Designing a minibinder against a bacterial general stress protein

This site poses a problem of mixed chemistry. Aromatic and aliphatic side chains lie close to lysines, acidic residues and backbone polar groups, so a binder has to cover greasy surface while finding partners for the polar groups it buries. The target is the FMN-binding split barrel domain-containing protein of the bacterial general stress family, and the binder is a helical minibinder of 63 residues.

Target sequence: MPANQEDLKHVADLISKVYIAMLTTVDESGELRSRPMAVQQAPFDGTLRFLTKDDSLKVDEIEKERQVNVSVADVDKGIFVSVSGKAKVNHDRAKIHEMWKDEFKVWIPEGPDDPHLGILEVDASSVEFWDTPGDQDKSSMEHEQETKEQSDHGKIEVGKA

Starting binder: RDEFLLKLTEEQIRQAAERAFEAIKQIREENGNDDPDDIESAFAIVLFFAQRALELRRRLRRQ

In silico complex, binder last:
């Protein structure tokens, strides 16, 4: 189903609460490989963006097979997300400066102008989510019983591929 | 009650994370393990723990 404004707002809200995700790529042998990636605390607009070094193996894998998955399992917050989409890397210097934070200097000493620093963009085609109460009283038994909202699972199709 | 996070400033938490990452990076370089993927993921993990500590500290201070 195509996404609507409320679904996109819900997904954006879930993503805004998490700091780390697993990016899964397909390697040359056809095996799936995953690694942690830092989630940017920016509003989700249908594209997930990560700063990355373009001389890394995952970038080579993406150039040969763009289909990836980005997943989150934040047990403490009760947030679980699976994003399917296509990845690419760009070196939009203005955007890199916009995403840059001084704390990244320990990782990238050359700063935001490091020629190998790029943006890994995942253009989401679908998002599946499970939103359960973690450290907050989500279900509030008094006024959510008849809404059948025990089903905290959803899936949306984001944009036109 | 664990008030340890309230006894630290935000700058101290960030600095501890930076020192942890620098130590990890140094050990990997000394062992010949400077794979850009591994270093990038180590940074993501250290940053995650720092962000969670800062978030929890802010929540505790507001209560």
């Amino acid at each position: 189903m195509p996404a609507n404004q409320e679904d996109l707002k819900h997904v954006a809200d879930l993503i805004s609460k998490v700091y780390i995700a697993m990016l899964t790529t397909v390697d040359e042998s056809g095996e799936l490989r995953s690694r942690p990636m830092a989630v940017q605390q920016a509003p989700f607009d249908g594209t997930l963006r990560f700063l990355t070094k373009d001389d890394s193996l995952k970038v080579d894998e993406i150039e040969k097979e763009r289909q990836v998955n980005v997943s989150v399992a934040d047990v403490d917050k009760g947030i679980f997300v699976s994003v399917s989409g296509k990845a690419k890397v760009n070196h939009d210097r203005a955007k890199i400066h916009e995403m840059w934070k001084d704390e990244f200097k320990v990782w990238i000493p050359e700063g935001p102008d490091d020629p190998h620093l790029g943006i890994l963009e995942v253009d989401a085609s679908s998002v599946e989510f499970w939103d359960t109460p973690g450290d907050q009283d989500k279900s509030s038994m008094e006024h959510e019983q008849e809404t059948k909202e025990q089903s905290d699972h959803g899936k949306i199709e984001v944009g036109k591929a | 009650r664990d008030e340890f996070l309230l006894k630290l400033t935000e700058e101290q938490i960030r600095q501890a994370a930076e020192r942890a990452f620098e130590a990890i990076k140094q050990i990997r370089e000394e062992n010949g393990n400077d794979d850009p993927d591994d270093i990038e993921s180590a940074f993501a993990i250290v940053l995650f723990f720092a962000q969670r500590a800062l978030e929890l500290r802010r929540r505790l201070r507001r209560q």

All structures here are modeled, so every effect on binding is a prediction rather than a measurement.

In the starting model, the binder's third helix makes most of the contacts. Near its beginning, Asp37 and Glu40 pair with target Lys58, and at its far end it meets target Tyr19 and a cluster of charges. In between, binder Phe43 joins Phe21 of the second helix against a hydrophobic patch on the target. Each mutant is compared with the reference, meaning the best design so far, which is initially the starting binder.

The mutant K25A, D37T, E40L is predicted to bind far worse. In the reference, Asp37 and Glu40 both form salt bridges with target Lys58. Asp37 also hydrogen-bonds to the target backbone at Leu57 and Lys58, and Glu40 to target Thr52 and the Lys53 backbone, while binder Lys25 is peripheral. The mutant has no reliable docked model, but removing both carboxylates from this polar network is a plausible cause.

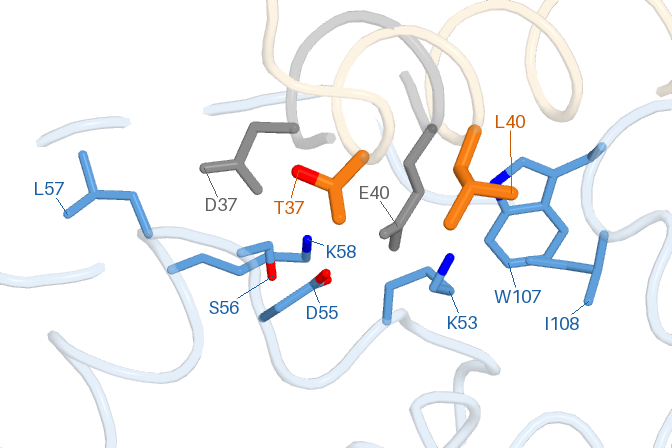
E40L and D37T laid onto the earlier design's pose near target Lys53, Leu57, Lys58 and Trp107, with old side chains gray, new ones orange and target residues blue. Throughout, dashed lines are the polar contacts of just the one model drawn; a bond that most other predictions lack is treated as absent in the text.

For F21W, S41F, L47V, the predicted effect is strongly negative. Phe21 normally rests on target Val106 and Trp107, Ser41 hydrogen-bonds to the backbone of target Pro36, and Leu47 lies at the margin. No dependable pose emerges. Phenylalanine cannot make the serine's bond, and either enlarged side chain could crowd the interface.

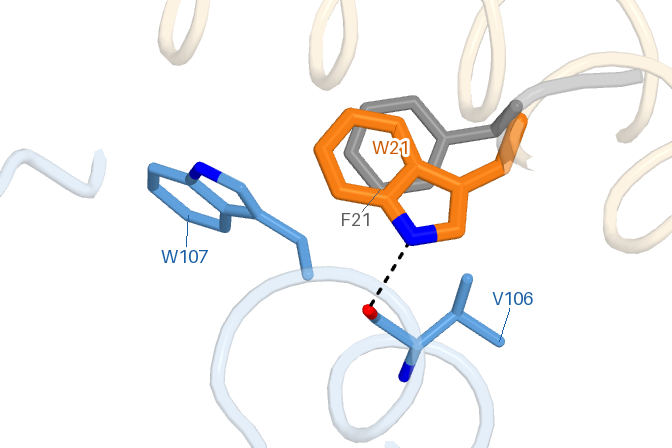
F21W beside target Val106 and Trp107.

D37P, S41K, R52H is predicted to bind much worse. It removes the carboxylate at 37, the hydroxyl at 41 and the salt bridges from Arg52 to target Asp74 and Asp76. Its placement is too uncertain to show new contacts, though a lysine at 41 might be unwelcome near target Arg35.

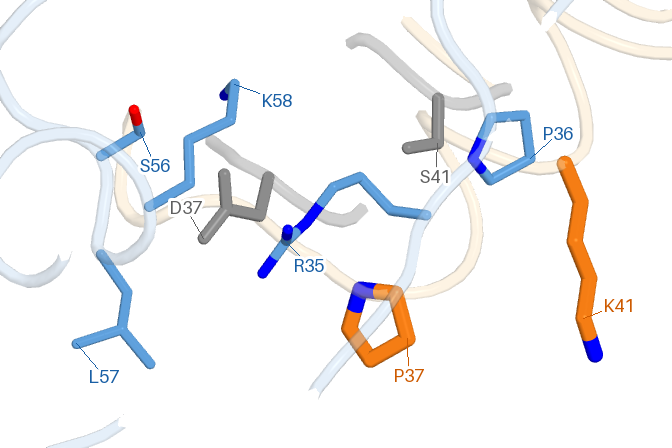
D37P and S41K laid onto the earlier design's pose near target Arg35, Pro36, Leu57 and Lys58.

With E22L, A50M, R52Y, the binder is predicted to bind better. Arg52 paired with the target's aspartates but also sat near the like charge of target Lys77. Tyr52 packs against Asp76 and hydrogen-bonds to it, which may preserve a polar link without the repulsion. Leu22 lies against target Val106, which Glu22 only grazed, Met50 just reaches target Glu103, and binder Glu55 gains a hydrogen bond to target Tyr19. The credit cannot be divided, and all three mutations enter the reference.

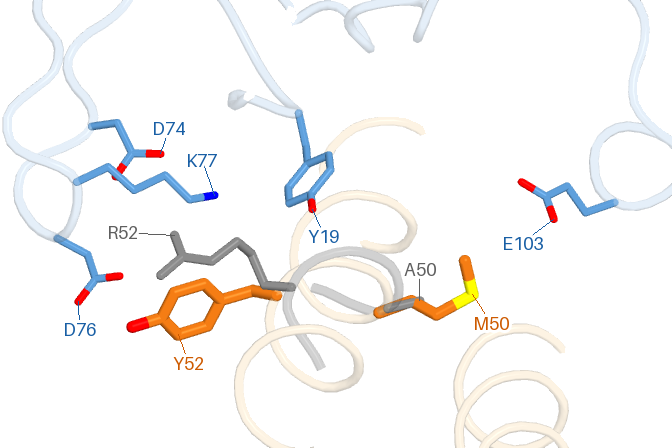
R52Y and A50M with target Tyr19, Asp74, Asp76, Lys77 and Glu103.

E40F, F48N, Q51S has a large negative predicted effect. A phenyl ring cannot replace the bonds from Glu40 to target Thr52, Lys53 and Lys58. The other mutations shrink Phe48, which covered target Tyr19 and Ile20, and Gln51, which also met Tyr19. Without a trustworthy pose, these possible costs cannot be separated.

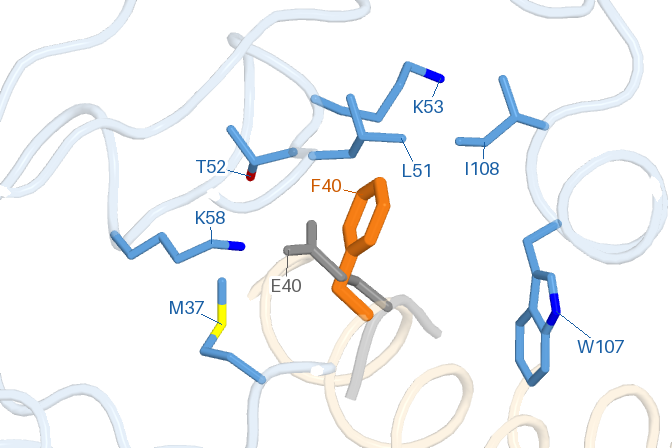
E40F among target Met37, Thr52, Lys53, Lys58 and Trp107.

The combination K25I, E40P, I45M is predicted to bind far worse. Lys25 only brushed the target and Ile45 leaned on target Pro36, so the likeliest trouble is at 40, where proline removes the polar contacts and may distort the helix. That remains an inference, since the mutant does not settle into a credible complex.

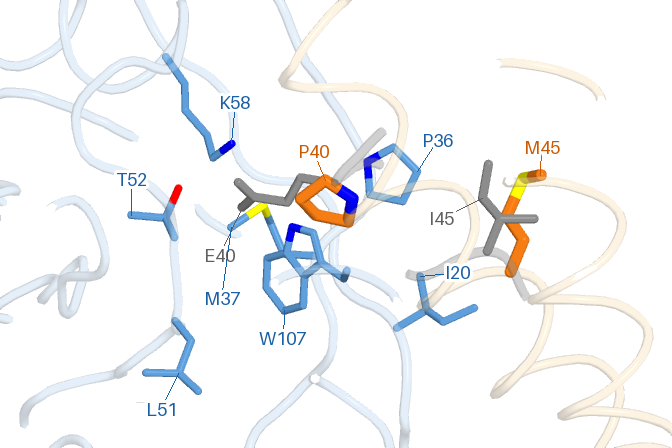
E40P and I45M near target Pro36, Thr52, Lys58 and Trp107.

Next comes E18R, F21R, L22I, whose predicted effect is sharply negative. All three original residues contact target Val106, and Phe21 also covers Trp107. The docking is unresolved, but putting two arginines against this hydrophobic patch, one in place of an aromatic ring, probably suits it poorly.

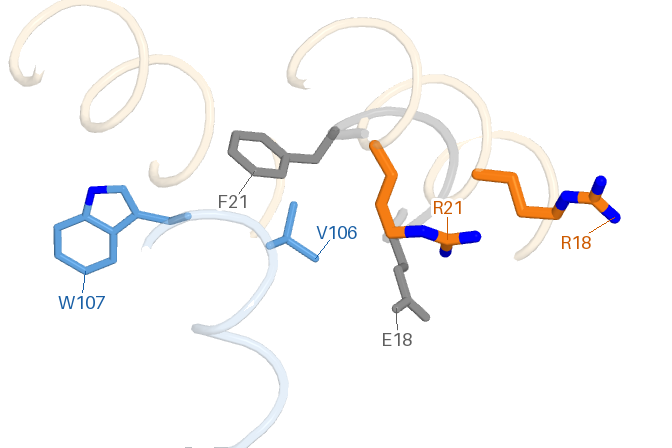
F21R and E18R beside target Val106 and Trp107.

P36T, F48A, Q51Y is predicted to bind better. Binder Pro36 touched target Asp55 and Ser56, whereas Thr36 meets Lys53 and Ser56. Ala48 still contacts target Tyr19 and Ile20, so the large ring appears dispensable here. Tyr51 keeps the packing on Tyr19 and adds a hydrogen bond to target Glu103, linking two parts of the site. The smaller residue at 48 may leave room for this tyrosine a turn away, though neither change is tested alone. This mutant becomes the reference.

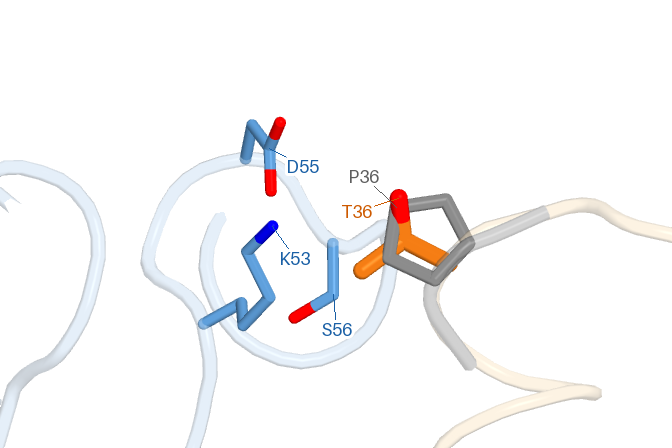
P36T with target Lys53, Asp55 and Ser56.

For L22E, F43M, M50E, the predicted effect is negative. Met50 packed against target Glu103, and Glu50 now puts a like charge beside it, while a salt bridge from binder Arg14 to Glu103 disappears. Repulsion is a reasonable explanation. Glu22 still contacts target Val106, and Met43 reaches Phe104, Val106 and Trp107 as the phenylalanine did, although a flexible chain may fill that space less well.

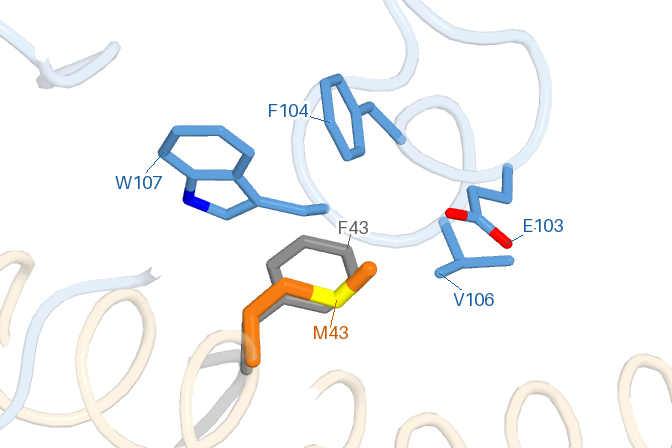
F43M against target Glu103, Phe104, Val106 and Trp107.

The mutant E18A, A23R, D35S is predicted to bind better. The contacts do little to explain this. Ala18 has less contact with target Val106 than Glu18 had, and positions 23 and 35 make no lasting target contact before or after. Binder Tyr52 does gain packing on target Lys77. Losing two acids and adding an arginine might improve the overall charge balance or the binder's own fold. All three mutations are carried forward.

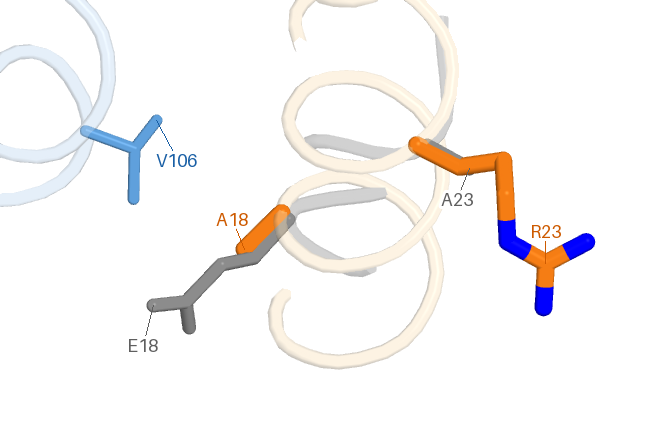
E18A and A23R with target Val106.

A18F, D37L, F43W is predicted to bind worse. Both new rings add contact, with Phe18 lying on target Glu103 and Val106, and Trp43 extending to Glu103 while keeping the hydrophobic patch. Leu37, however, loses the aspartate's salt bridge and backbone hydrogen bonds, and neighboring Thr36 leaves target Lys53, Asp55 and Ser56. The added packing apparently does not make up for releasing this end of the helix.

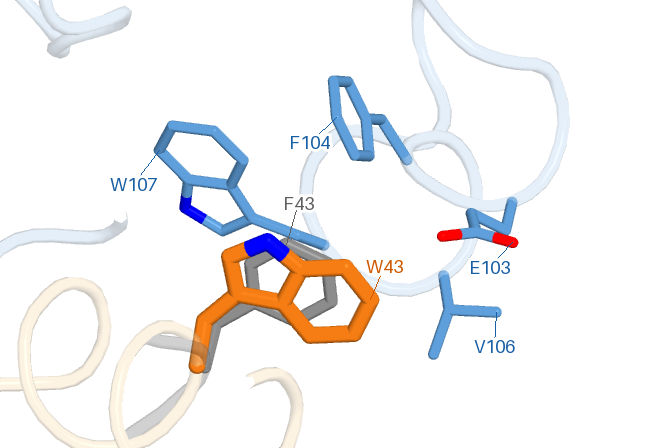
F43W against target Glu103, Phe104, Val106 and Trp107.

The predicted effect of D37S, F43L, A48D is strongly negative. Serine lacks the charge that Asp37 offers target Lys58, leucine offers the hydrophobic patch less surface than Phe43, and Asp48 brings a charge to where alanine met target Tyr19 and Ile20. Any of these could matter, and no convincing pose is available to distinguish them.

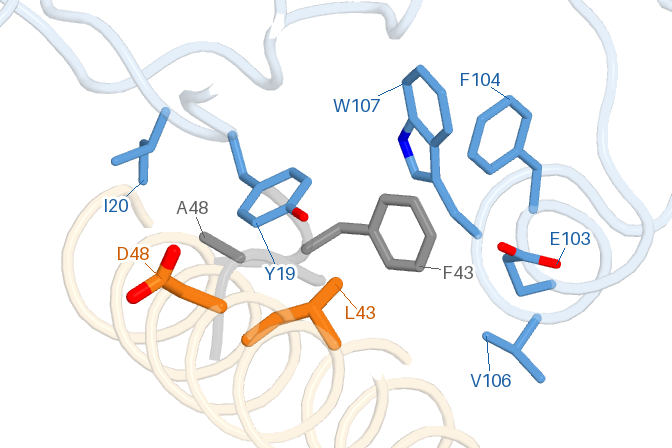
A48D and F43L laid onto the earlier design's pose near target Tyr19, Ile20, Phe104, Val106 and Trp107.

R14E, A48Y, Y52R is predicted to bind much worse. Glu14 gives up the salt bridge to target Glu103. Arg52 pairs with target Asp76, but trades the tyrosine's hydrogen bond to Asp74 and packing on Lys77 for a like charge near that lysine. Tyr48 reaches only the partners alanine already had. Farther away, binder Phe21 loses target Trp107 and Glu40 loses its bond to the Lys53 backbone, suggesting that the binder shifts.

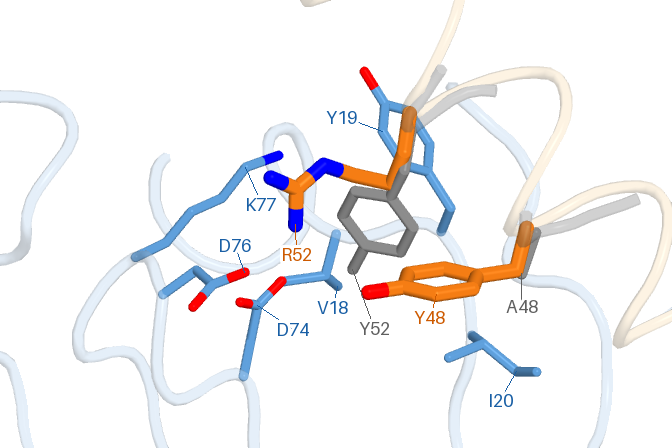
Y52R and A48Y with target Tyr19, Ile20, Asp74, Asp76 and Lys77.

With R14K, E40N, M50I, the predicted effect is large and negative. Lys14 preserves the salt bridge to target Glu103, but Ile50 no longer packs on that residue. Asn40 hydrogen-bonds to target Thr52 and Trp107, yet loses Lys58 and the Lys53 backbone, and binder Ser41 loses its bond to target Pro36. Asparagine may simply be too short to stand in for the glutamate.

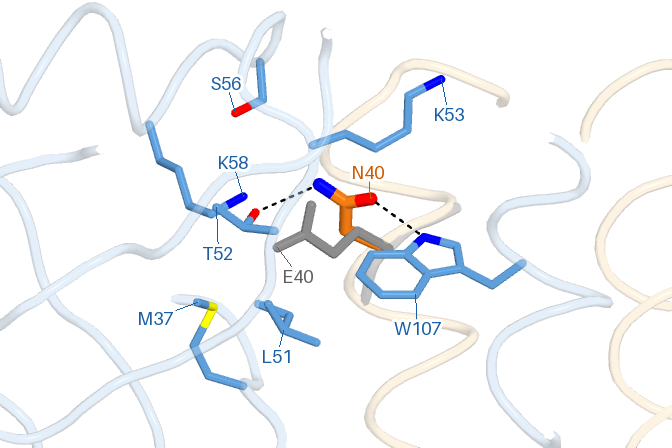
E40N among target Thr52, Lys53, Lys58 and Trp107.

I39P, Y52L, R59K is predicted to bind far worse. Leu52 keeps target Tyr19 but loses Asp74 and Lys77, while Lys59 only skims target Asp135. Ile39 had little contact, just a glancing one with target Trp107, but a proline there may disturb the start of the helix. The loss of binder Thr36's contacts fits that reading.

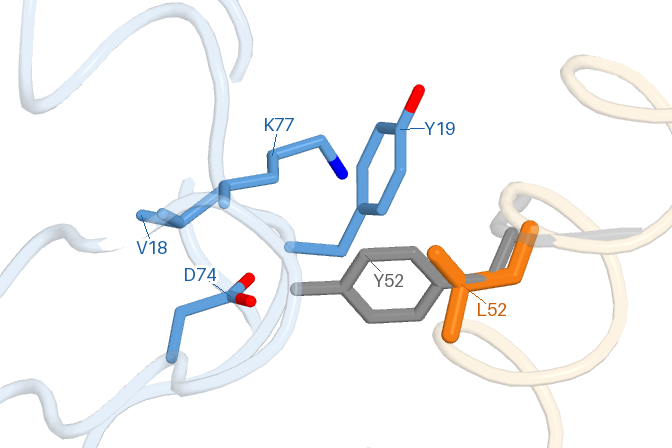
Y52L near target Tyr19, Asp74 and Lys77.

E40Q, A48Q, Y52T is predicted to bind about as well as the reference, which stays in place. Gln40 has the length of glutamate and replaces the salt bridge with a hydrogen bond to target Lys58. It keeps Thr52 and Trp107, packs on Met37 and bonds to the Leu51 backbone, so reach and hydrogen bonding may matter more here than charge. Gln48 retains target Tyr19 and Ile20. Binder Thr52 gives up most of the tyrosine's contacts, a loss that is either cheap or offset by the other mutations.

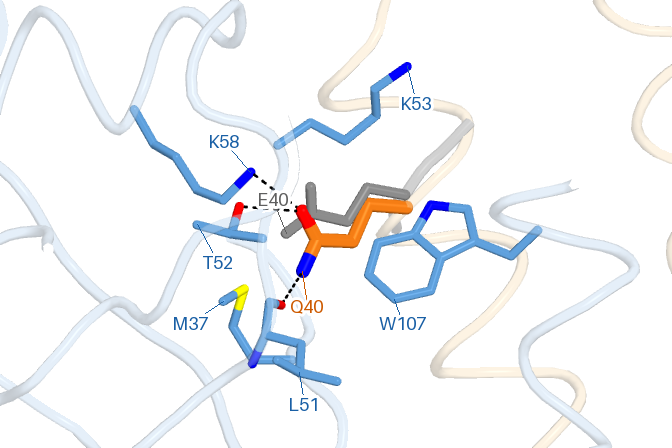
E40Q among target Met37, Leu51, Thr52, Lys58 and Trp107.

For L22G, F43L, Y52F, the predicted effect is heavily negative. Leu43 touches only target Trp107, losing Phe104 and Val106. Gly22 gives up a light contact with Val106 and may loosen the second helix. Phe52 lies against target Asp76 with no hydroxyl to bond to Asp74. Since the mutant with threonine at 52 holds level without that bond, the thinner hydrophobic packing seems the likelier cause.

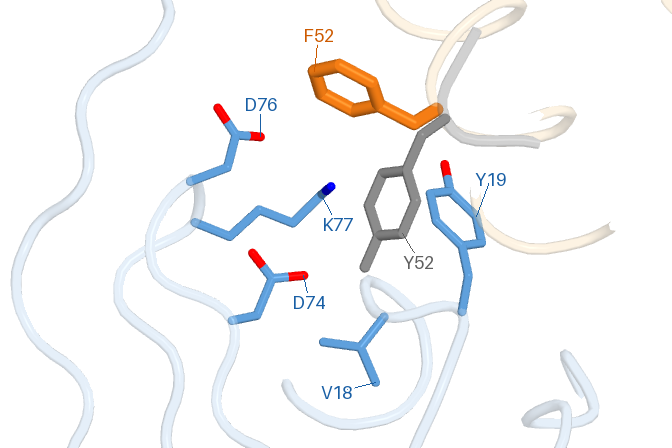
Y52F near target Tyr19, Asp74, Asp76 and Lys77.

F21Y, L47A, E55R is predicted to bind worse. Tyr21 keeps target Val106 and Trp107, but Ala47 cannot reach Glu103 and Phe104 as the leucine did. Arg55 still hydrogen-bonds to target Tyr19 while forfeiting the salt bridge to Lys77, and binder Tyr52 also loses that lysine. Both the missing packing and the charge reversal could contribute.

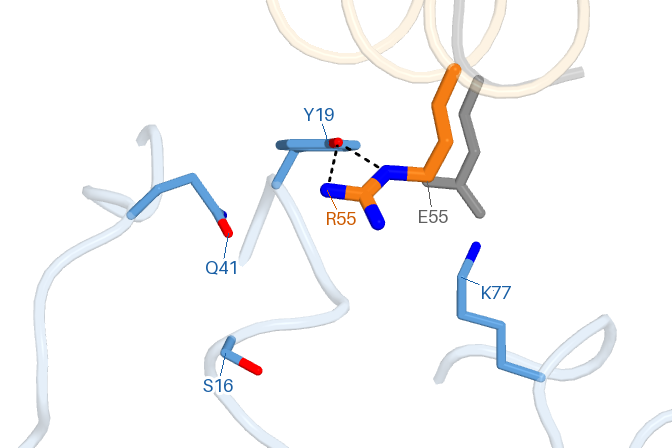
E55R with target Ser16, Tyr19, Gln41 and Lys77.

The best design overall is the reference carrying E18A, E22L, A23R, D35S, P36T, F48A, A50M, Q51Y and R52Y. It is predicted to bind far better than the starting binder, and its interface is modeled with confidence.

Final binder: RDEFLLKLTEEQIRQAAARAFLRIKQIREENGNDSTDDIESAFAIVLAFMYYALELRRRLRRQ

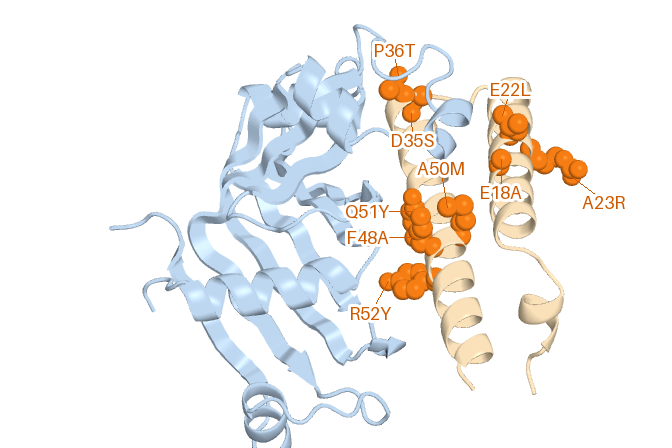
The final complex, with the target pale blue, the binder pale orange and the side chains that differ from the start as orange spheres.

The predictions favor a polar anchor beside a well-filled hydrophobic patch, although mutations made in threes leave each position's share uncertain. The anchor is binder Asp37 and Glu40, facing target Lys58 and the nearby backbone, with Ser41 bonded to target Pro36. Every mutant that replaces Asp37 fares worse, and glutamine is the only substitute at 40 seen in a mutant that holds level. The patch of target Phe104, Val106 and Trp107 is best served by phenylalanines at binder positions 21 and 43, with leucine at 47.

Farther along the helix, the models favor alanine at 48, with glutamine apparently tolerated, and tyrosine at 51 to span target Tyr19 and Glu103. They also favor a positive residue at 14 and methionine at 50 beside Glu103, a neutral hydroxyl-bearing residue at 52, and glutamate at 55 facing target Lys77. The changes they disfavor are hydrophobic or shortened side chains in the anchor, prolines at 37, 39 or 40, smaller or charged residues on the hydrophobic patch, and like charges next to target Glu103 or Lys77.